# Antibody design review: the RelE toxin

The target was the addiction module toxin RelE from Campylobacterota, or possibly one domain of it. The site spanned strands, nearby helices and several acidic loops.

Target sequence: MAKIEYIPNFAKKIKKLNKKNKNLLNDIKELVKVLEKEPTTGIFLGNDIYKIRIANSSKHIGKRGGFRVITYYVDENEIIYLIEMYEKNSIENISIKKLTEIIEKEIINN

Starting antibody Fv: VH: QVQLQHSGGGLEQPGGSLRISCAASGFFFRIQGLSWVRQAPGKGLQWVSTISGRTGQAHYADSVRGRFTVSRDTSKNMVYLQMNSLRVEDTALYYCVKGNYNRSFWGQGTLVTVSS VL: DIQMTQSPATLSVSPGETVTLSCRASQSVSSRLAWYRHKAGQAPMILVSGASTRASGAPARFSGSGYGTEFTLTITSLQSEDFAVYYCLQYDTSTWTFGQGTKVEVK

Structure prediction before any mutation:
């Protein structure tokens, strides 16, 4: 079963989102259950990076309109890093370049 | 879009040496490990060695320990297998492999033939 | 190194049948066991890891089970691409081991 880790960038985003979404931690707990069983859930973005749509239960919004979570999978260690989280339309098309910079800074080179 | 491209290979005599290479792209080379797996003619798959992406630590099957060395050049995204003291039973198609859990990616293989 | 023994060595079956392949380890590997399908002329494809977790892209007709020393792969409703050689792999220790393979061939 894969180990779930999150990085400083993700922790910052959770703190911010939690102020407006009081049930956020439950949404994250449900995501963790899915990822522990199926580590590469979501849309593959390249470089072992995935995008997952999850519901926003605080506002009764389904997966299509809820949150986006970015993960990075390291198969050698069976670790899933939670990288980034945002609401639909709050960040237009987060770039692979930006995600790569975050992963390099906070995972590979830390 | 993981790509694993082999080079090297060929014919050697028993007791000889050969180096084969794998050029990797499409993943963060410094944190993801790579393995060598071989298949002798008419035989099944045999794991040969693994090199850790994060630590560079290498592990070997008993049949090759002390004779083969896996190494890497992170500046070129290359993994190498140095094969010394070759034996006829080392004759095989050698694959470079990424992953062993949820996805695996295999190179095309390079043939090593050891015969008198 | 841990020895992995697969059975049967060869299995002759018809398309659409359900089959079960076995893999036995010489010592416990807990759940650190994968199954691969290897068709001639193609790269091996991972089907299952962690003994029972279906790999990404593996068809739903594949399911694994087992723990410790005894493992099975079940293939329901065999398709034409399933006539191939199947390998189990233990990765519990730093020195991995494939089984010798089970050939599944058309009857």
């Amino acid at each position: 079963m894969a180990k779930i880790e999150y990085i400083p960038n993700f922790a910052k985003k959770i703190k911010k989102l939690n102020k407006k979404n009081k049930n956020l931690l439950n949404d994250i707990k449900e995501l963790v259950k899915v990822l522990e069983k199926e580590p590469t859930t979501g849309i593959f973005l390249g470089n072992d990076i995935y995008k997952i749509r999850i519901a926003n239960s605080s506002k009764h919004i389904g997966k299509r309109g809820g949150f986006r979570v970015i993960t990075y999978y390291v198969d050698e260690n069976e670790i899933i890093y939670l990288i980034e989280m945002y609401e639909k339309n709050s960040i237009e098309n987060i770039s692979i370049k930006k995600l790569t910079e975050i992963i390099e800074k906070e995972i590979i080179n830390n | 879009q993981v790509q694993l491209q082999h080079s090297g290979g060929g014919l050697e005599q028993p007791g000889g040496s050969l180096r084969i290479s794998c050029a990797a792209s499409g993943f963060f080379f410094r944190i993801q490990g790579l393995s060598w797996v071989r298949q002798a003619p008419g035989k099944g798959l045999q794991w040969v060695s693994t090199i850790s992406g994060r630590t560079g630590q290498a592990h070997y099957a008993d049949s090759v320990r002390g004779r083969f060395t896996v190494s890497r050049d992170t500046s070129k995204n290359m993994v190498y297998l140095q094969m010394n003291s070759l034996r006829v039973e080392d004759t095989a198609l050698y694959y470079c492999v990424k992953g062993n859990y949820n996805r695996s990616f295999w190179g095309q293989g390079t043939l090593v033939t050891v015969s008198s | 190194d841990i020895q992995m023994t697969q059975s049967p060595a060869t299995l002759s079956v018809s398309p659409g049948e359900t089959v079960t392949l076995s893999c036995r380890a010489s010592q416990s590997v807990s759940s650190r066991l994968a199954w691969y399908r290897h068709k001639a002329g193609q790269a091996p494809m991972i089907l299952v890891s962690g003994a029972s977790t279906r790999a990404s892209g593996a068809p739903a007709r594949f399911s694994g089970s087992g723990y410790g020393t005894e493992f099975t792969l079940t293939i329901t409703s065999l398709q034409s691409e399933d006539f191939a050689v199947y390998y189990c792999l233990q990765y519990d220790t730093s020195t991995w081991t494939f089984g010798q393979g089970t050939k599944v061939e058309v009857k």

Residues are numbered sequentially along each chain, not by an antibody scheme. All structures and binding changes came from computer prediction, and none was measured.

In the starting model, heavy-chain CDR-H1 lay against a hydrophobic patch around target Y72, I103 and I108, while CDR-H2 met target E76. CDR-H3 reached from target D48 and D75 across to P39 and T40. Each mutant was built on the best design so far and compared with it.

## 1. Heavy-chain F28D and R30G

Heavy-chain F28 had packed against target N47, Y72, T100, I103 and I108, while R30 had rested on target I108 and hydrogen-bonded to N109. The pair of swaps was predicted to be very harmful and was dropped. No reliable pose emerged. A carboxylate probably suited the hydrophobic patch poorly, though losing the arginine may also have mattered.

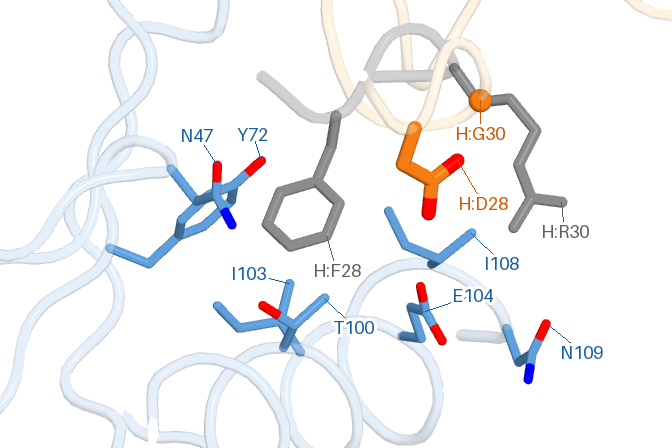
Heavy-chain F28D and R30G near target Y72, I103, I108 and N109, with old side chains gray, new ones orange and target residues blue. Here and below, any dashes link polar atoms that lie close in one sampled model; a bond that most other predictions lack is treated as absent in the text.

## 2. Heavy-chain G26A and G33H

In CDR-H1, G26 had grazed target N47, and the backbone of G33 had hydrogen-bonded to target E76. Replacing both glycines was predicted to be severely harmful, so the starting design stayed. The antibody could not be placed with confidence. Added side chains may have crowded the interface or disfavored a backbone shape that glycine allows.

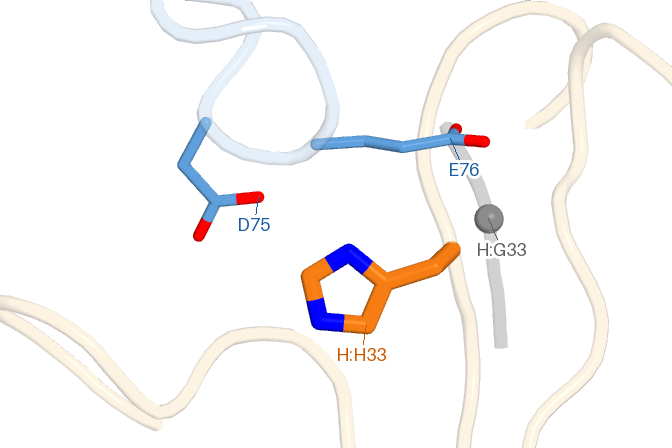
Heavy-chain G33H beside target D75 and E76.

## 3. Heavy-chain I31V and N100S

Heavy-chain I31 had sat against target Y72, V74 and I108, whereas N100, in CDR-H3, had no stable partner. These swaps were predicted to be harmless but brought no gain and were not kept. V31 held on to target Y72 and I108 but lost V74, and heavy-chain S100 stayed free. The smaller branched side chain apparently covered enough of the patch.

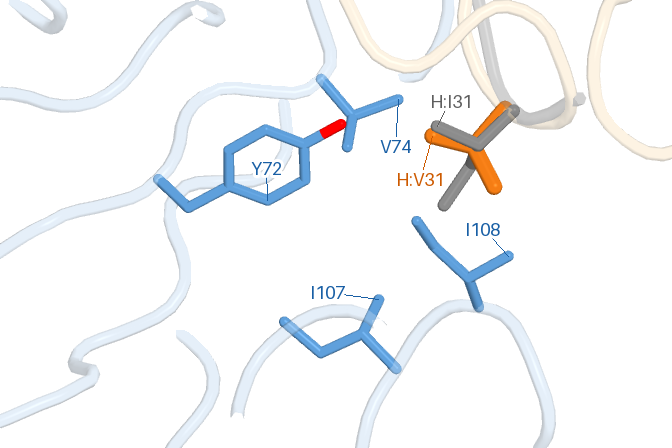
Heavy-chain I31V with target Y72, V74, I107 and I108.

## 4. Heavy-chain F27W and Y101I

Heavy-chain F27 had only brushed target N47 and D48, while Y101 had packed against target P39, Y73 and E78. Predicted to be highly harmful, the mutant was discarded. Without a trustworthy pose, the cause stayed uncertain. Tryptophan may have been too bulky for CDR-H1, or branched isoleucine a poor substitute for a flat ring in CDR-H3.

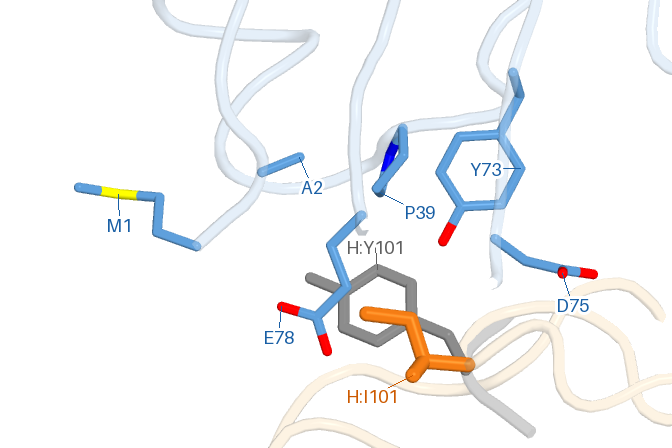
Heavy-chain Y101I, laid onto the earlier design's pose, near target P39, Y73 and E78.

## 5. Heavy-chain N102H and light-chain S94R

Heavy-chain N102 had leaned on target T40 and hydrogen-bonded to it. Light-chain S94, in CDR-L3, had made no lasting contact. Together the swaps were predicted to be very helpful, and this became the best design so far.

H102 packed against target P39, while light-chain R94 found no steady partner. Heavy-chain N100 now lay against target D75 and hydrogen-bonded to Y73 and the D75 backbone, though heavy-chain F28 left target N47. The histidine may have reseated CDR-H3, and the arginine may have complemented the acidic site from a distance. Their shares were not separated.

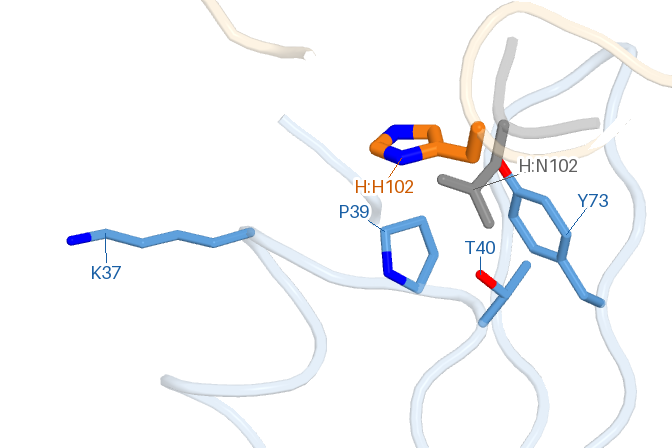
Heavy-chain N102H among target K37, P39, T40 and Y73.

## 6. Heavy-chain R54H

R54, in CDR-H2, had lightly touched target E76, Y81 and I107. The swap was predicted to be harmful, and arginine was retained. H54 only skimmed target E76 and N77. Such faint contacts explained little, but a long, positive side chain plausibly suited the surroundings of E76 better than a shorter, mostly neutral one.

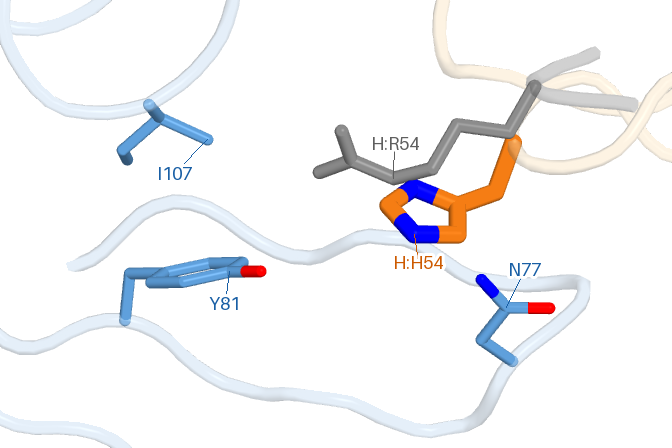
Heavy-chain R54H near target N77, Y81 and I107.

## 7. Heavy-chain F28L and light-chain G50M

Heavy-chain F28 had nestled among target Y72, T100, I103, E104 and I108. Light-chain G50, in CDR-L2, had no regular contact. This combination was predicted to be harmful and was set aside.

L28 lost target I108, and light-chain M50 just reached target K37. Heavy-chain N100 lost its hold on target Y73 and D75. New contacts, including a salt bridge from light-chain R32 to target E78, evidently did not compensate. Leucine may have filled the patch less fully, or methionine may have shifted the neighboring loops.

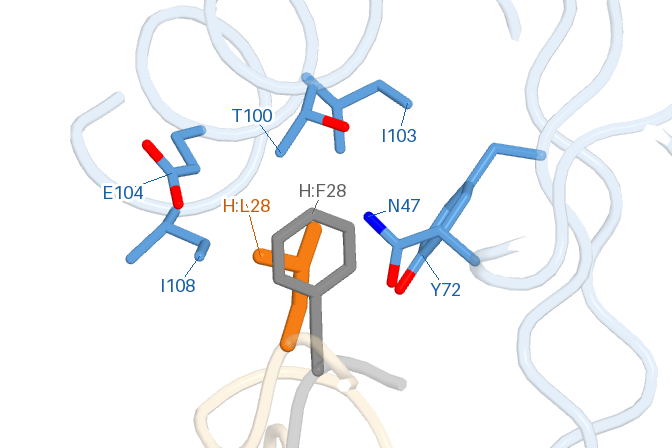
Heavy-chain F28L with target Y72, T100, I103, E104 and I108.

## 8. Light-chain G50D

Light-chain G50 had offered the target no steady contact. Aspartate there was predicted to be helpful and was carried forward. D50 made only glancing contact with target K37, while heavy-chain F28 regained its packing against target N47 and hydrogen-bonded to it through the backbone. As the only swap, G50D earned the credit, probably through attraction to the lysine, although no salt bridge was seen.

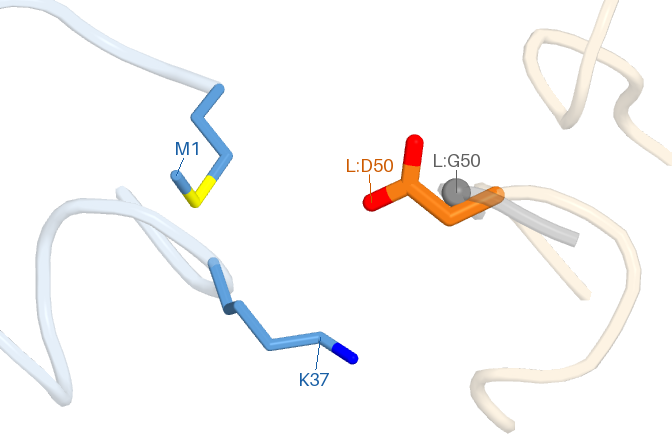
Light-chain G50D near target M1 and K37.

## 9. Heavy-chain Y101S and R103Q

Heavy-chain Y101 had packed against target E78 and hydrogen-bonded to it, and R103 had lain on target F44. The swaps were predicted to be strongly harmful, and neither survived.

S101 formed hydrogen bonds with target Y73 and D75, while Q103 touched target T40 and bonded to Y50 but left F44. Heavy-chain F28 lost target E104, and heavy-chain Q32 lost its bond to target Y72. The new polar contacts seemingly could not replace the surface supplied by a ring and by arginine lying against an aromatic residue.

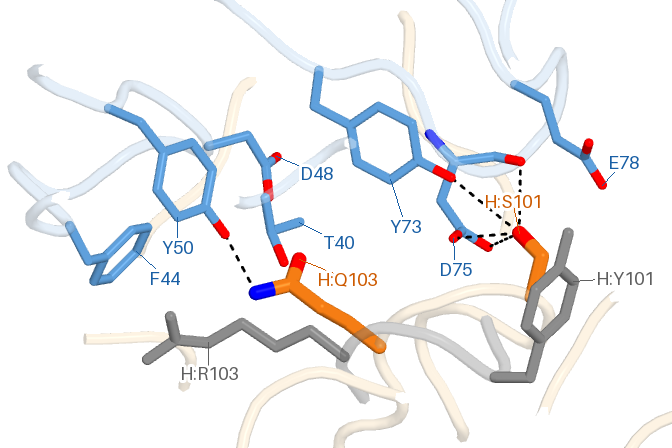
Heavy-chain Y101S and R103Q with target T40, F44, Y50, Y73, D75 and E78.

## 10. Heavy-chain T55S and light-chain T95R

Neither threonine, in CDR-H2 and CDR-L3 respectively, had engaged the target consistently. The mutant was predicted to be neutral, leaving the best design so far unchanged. The new residues also lacked stable contacts, which probably explained the result. Backbone hydrogen bonds from heavy-chain F28 to target N47 and from heavy-chain G33 to target E76 disappeared without evident cost.

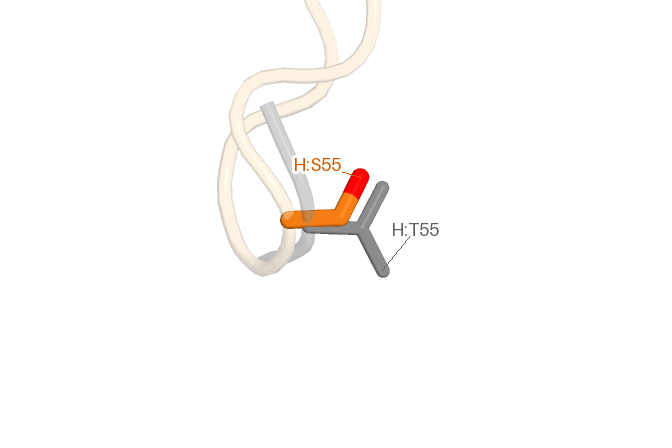
Heavy-chain T55S, with no target residue close enough to draw.

## 11. Heavy-chain K98R and G99Q

At the start of CDR-H3, K98 had formed salt bridges with target D48 and D75, and G99 had grazed target D75. Changing both was predicted to be very harmful, and the mutant was rejected. It gave no dependable pose. Since arginine preserved the charge, shape was the likelier problem: its broader tip, or a side chain replacing glycine, may not have fitted.

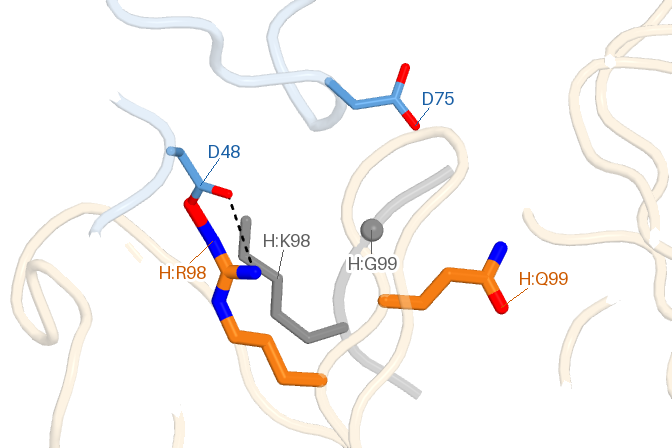
Heavy-chain K98R and G99Q beside target D48 and D75.

## 12. Heavy-chain Y101H and H102W

Heavy-chain Y101 had held target E78 by packing and a hydrogen bond, while H102 had rested on target P39. The pair was predicted to be helpful and entered the best design so far.

H101 kept only a light touch on target E78, but W102 spread across target E38, P39 and T40 and took over the hydrogen bond to E78. Heavy-chain R103 gained a bond to target Y50. Tryptophan's broad ring and NH donor offered a plausible explanation, though the smaller neighbor may have helped make room.

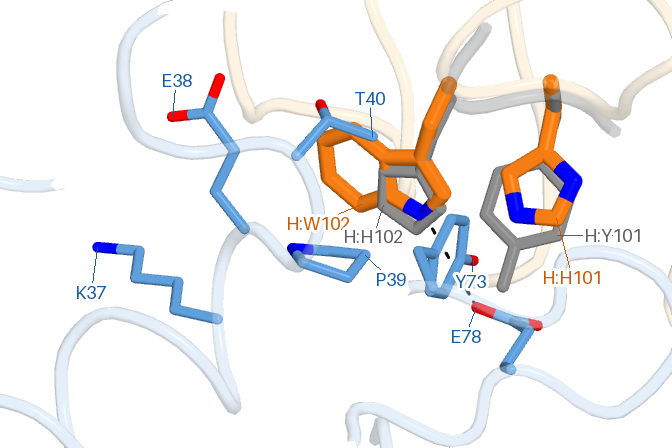
Heavy-chain Y101H and H102W with target E38, P39, T40 and E78.

## 13. Heavy-chain H101Y and W102N

These swaps restored the starting residues. Heavy-chain H101 had brushed target E78, and W102 had covered target E38, P39 and T40 while bonding to E78. The reversal was predicted to be highly harmful and was not adopted.

Y101 bonded to target E78 again. N102 touched target P39 and bonded to T40 but missed E38, and heavy-chain R103 stopped packing against target Y50. This mutant differed from mutant 8 only in having asparagine for histidine at heavy-chain 102, and its drop exceeded the gain of mutant 12, suggesting that a ring there mattered.

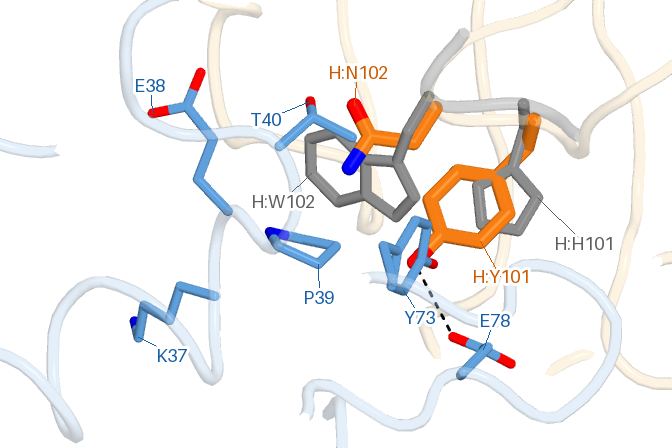
Heavy-chain H101Y and W102N near target E38, P39, T40 and E78.

## 14. Heavy-chain F27Y and G99Y

Heavy-chain F27 had skimmed target N47 and D48, and G99 had just reached target D75. Introducing the tyrosines was predicted to be severely harmful, so both were dropped. No convincing complex was modelled. As in mutant 11, a large side chain at heavy-chain 99 may have crowded the approach to target D75, but the added hydroxyl at heavy-chain 27 could also have contributed.

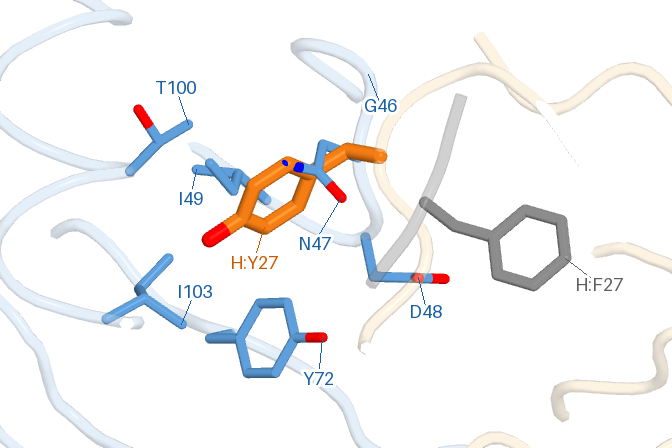
Heavy-chain F27Y, laid onto the earlier design's pose, near target N47, D48 and Y72.

## 15. Heavy-chain F27E and R30H

Heavy-chain F27 had lain at the edge of target N47 and D48, while R30 had hydrogen-bonded to target N109. This mutant was predicted to be very harmful and went no further. Its pose was too uncertain to yield contacts. Glutamate may have been repelled by target D48 or removed support from CDR-H1, and histidine may have lacked arginine's reach.

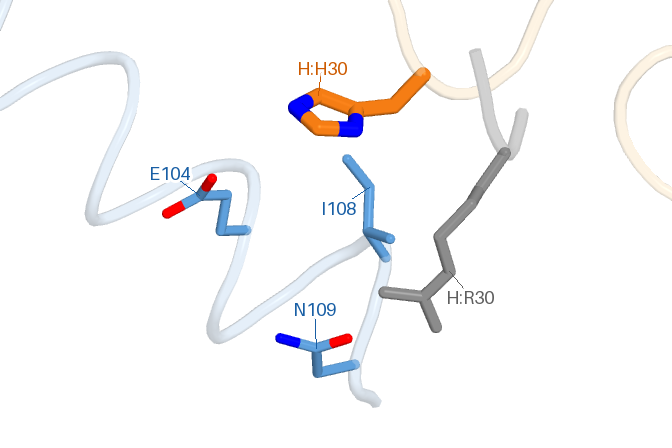
Heavy-chain R30H, laid onto the earlier design's pose, beside target E104, I108 and N109.

## The best design and what the predictions favored

Mutant 12 was the best overall, with a confidently modelled interface and predicted binding far better than the start. It carried heavy-chain Y101H and N102W and light-chain G50D and S94R.

Final sequence: VH: QVQLQHSGGGLEQPGGSLRISCAASGFFFRIQGLSWVRQAPGKGLQWVSTISGRTGQAHYADSVRGRFTVSRDTSKNMVYLQMNSLRVEDTALYYCVKGNHWRSFWGQGTLVTVSS VL: DIQMTQSPATLSVSPGETVTLSCRASQSVSSRLAWYRHKAGQAPMILVSDASTRASGAPARFSGSGYGTEFTLTITSLQSEDFAVYYCLQYDTRTWTFGQGTKVEVK

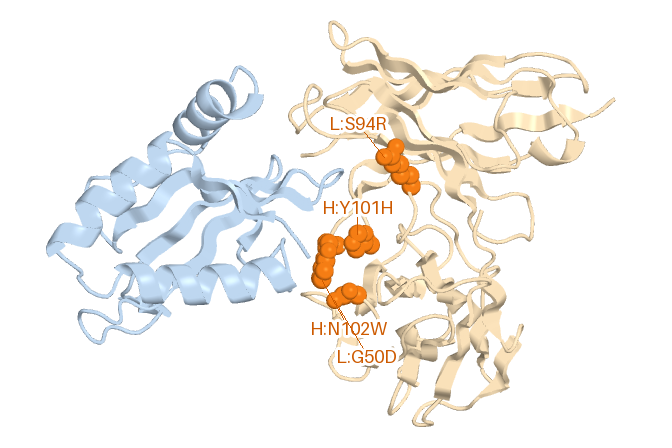
The whole final complex, with the target pale blue, the binder pale orange and side chains that differ from the start as orange spheres.

The predictions favored hydrophobic cover for the patch around target Y72 and I108, supplied by phenylalanine at heavy-chain 28 and isoleucine or valine at 31. They also favored positive charge and hydrogen-bond donors toward the acidic loops. Heavy-chain K98 bridged target D48 and D75, supported by heavy-chain Q32 and N100. Heavy-chain G33, S52 and G53 bonded to target E76, and arginine did better than histidine at nearby heavy-chain 54.

Over target E38, P39 and T40, the preferred arrangement was tryptophan at heavy-chain 102 beside histidine at 101, with heavy-chain R103 lying on target F44 and Y50. Aspartate was favored at light-chain 50, near target K37.

The predictions argued against enlarging heavy-chain G26, G33 or G99, replacing F27, F28, R30, K98 or R103, or removing the ring at 101. These warnings all came from paired swaps, so the blame within each pair remained open. Extra hydrogen bonds did not reliably make up for lost packing.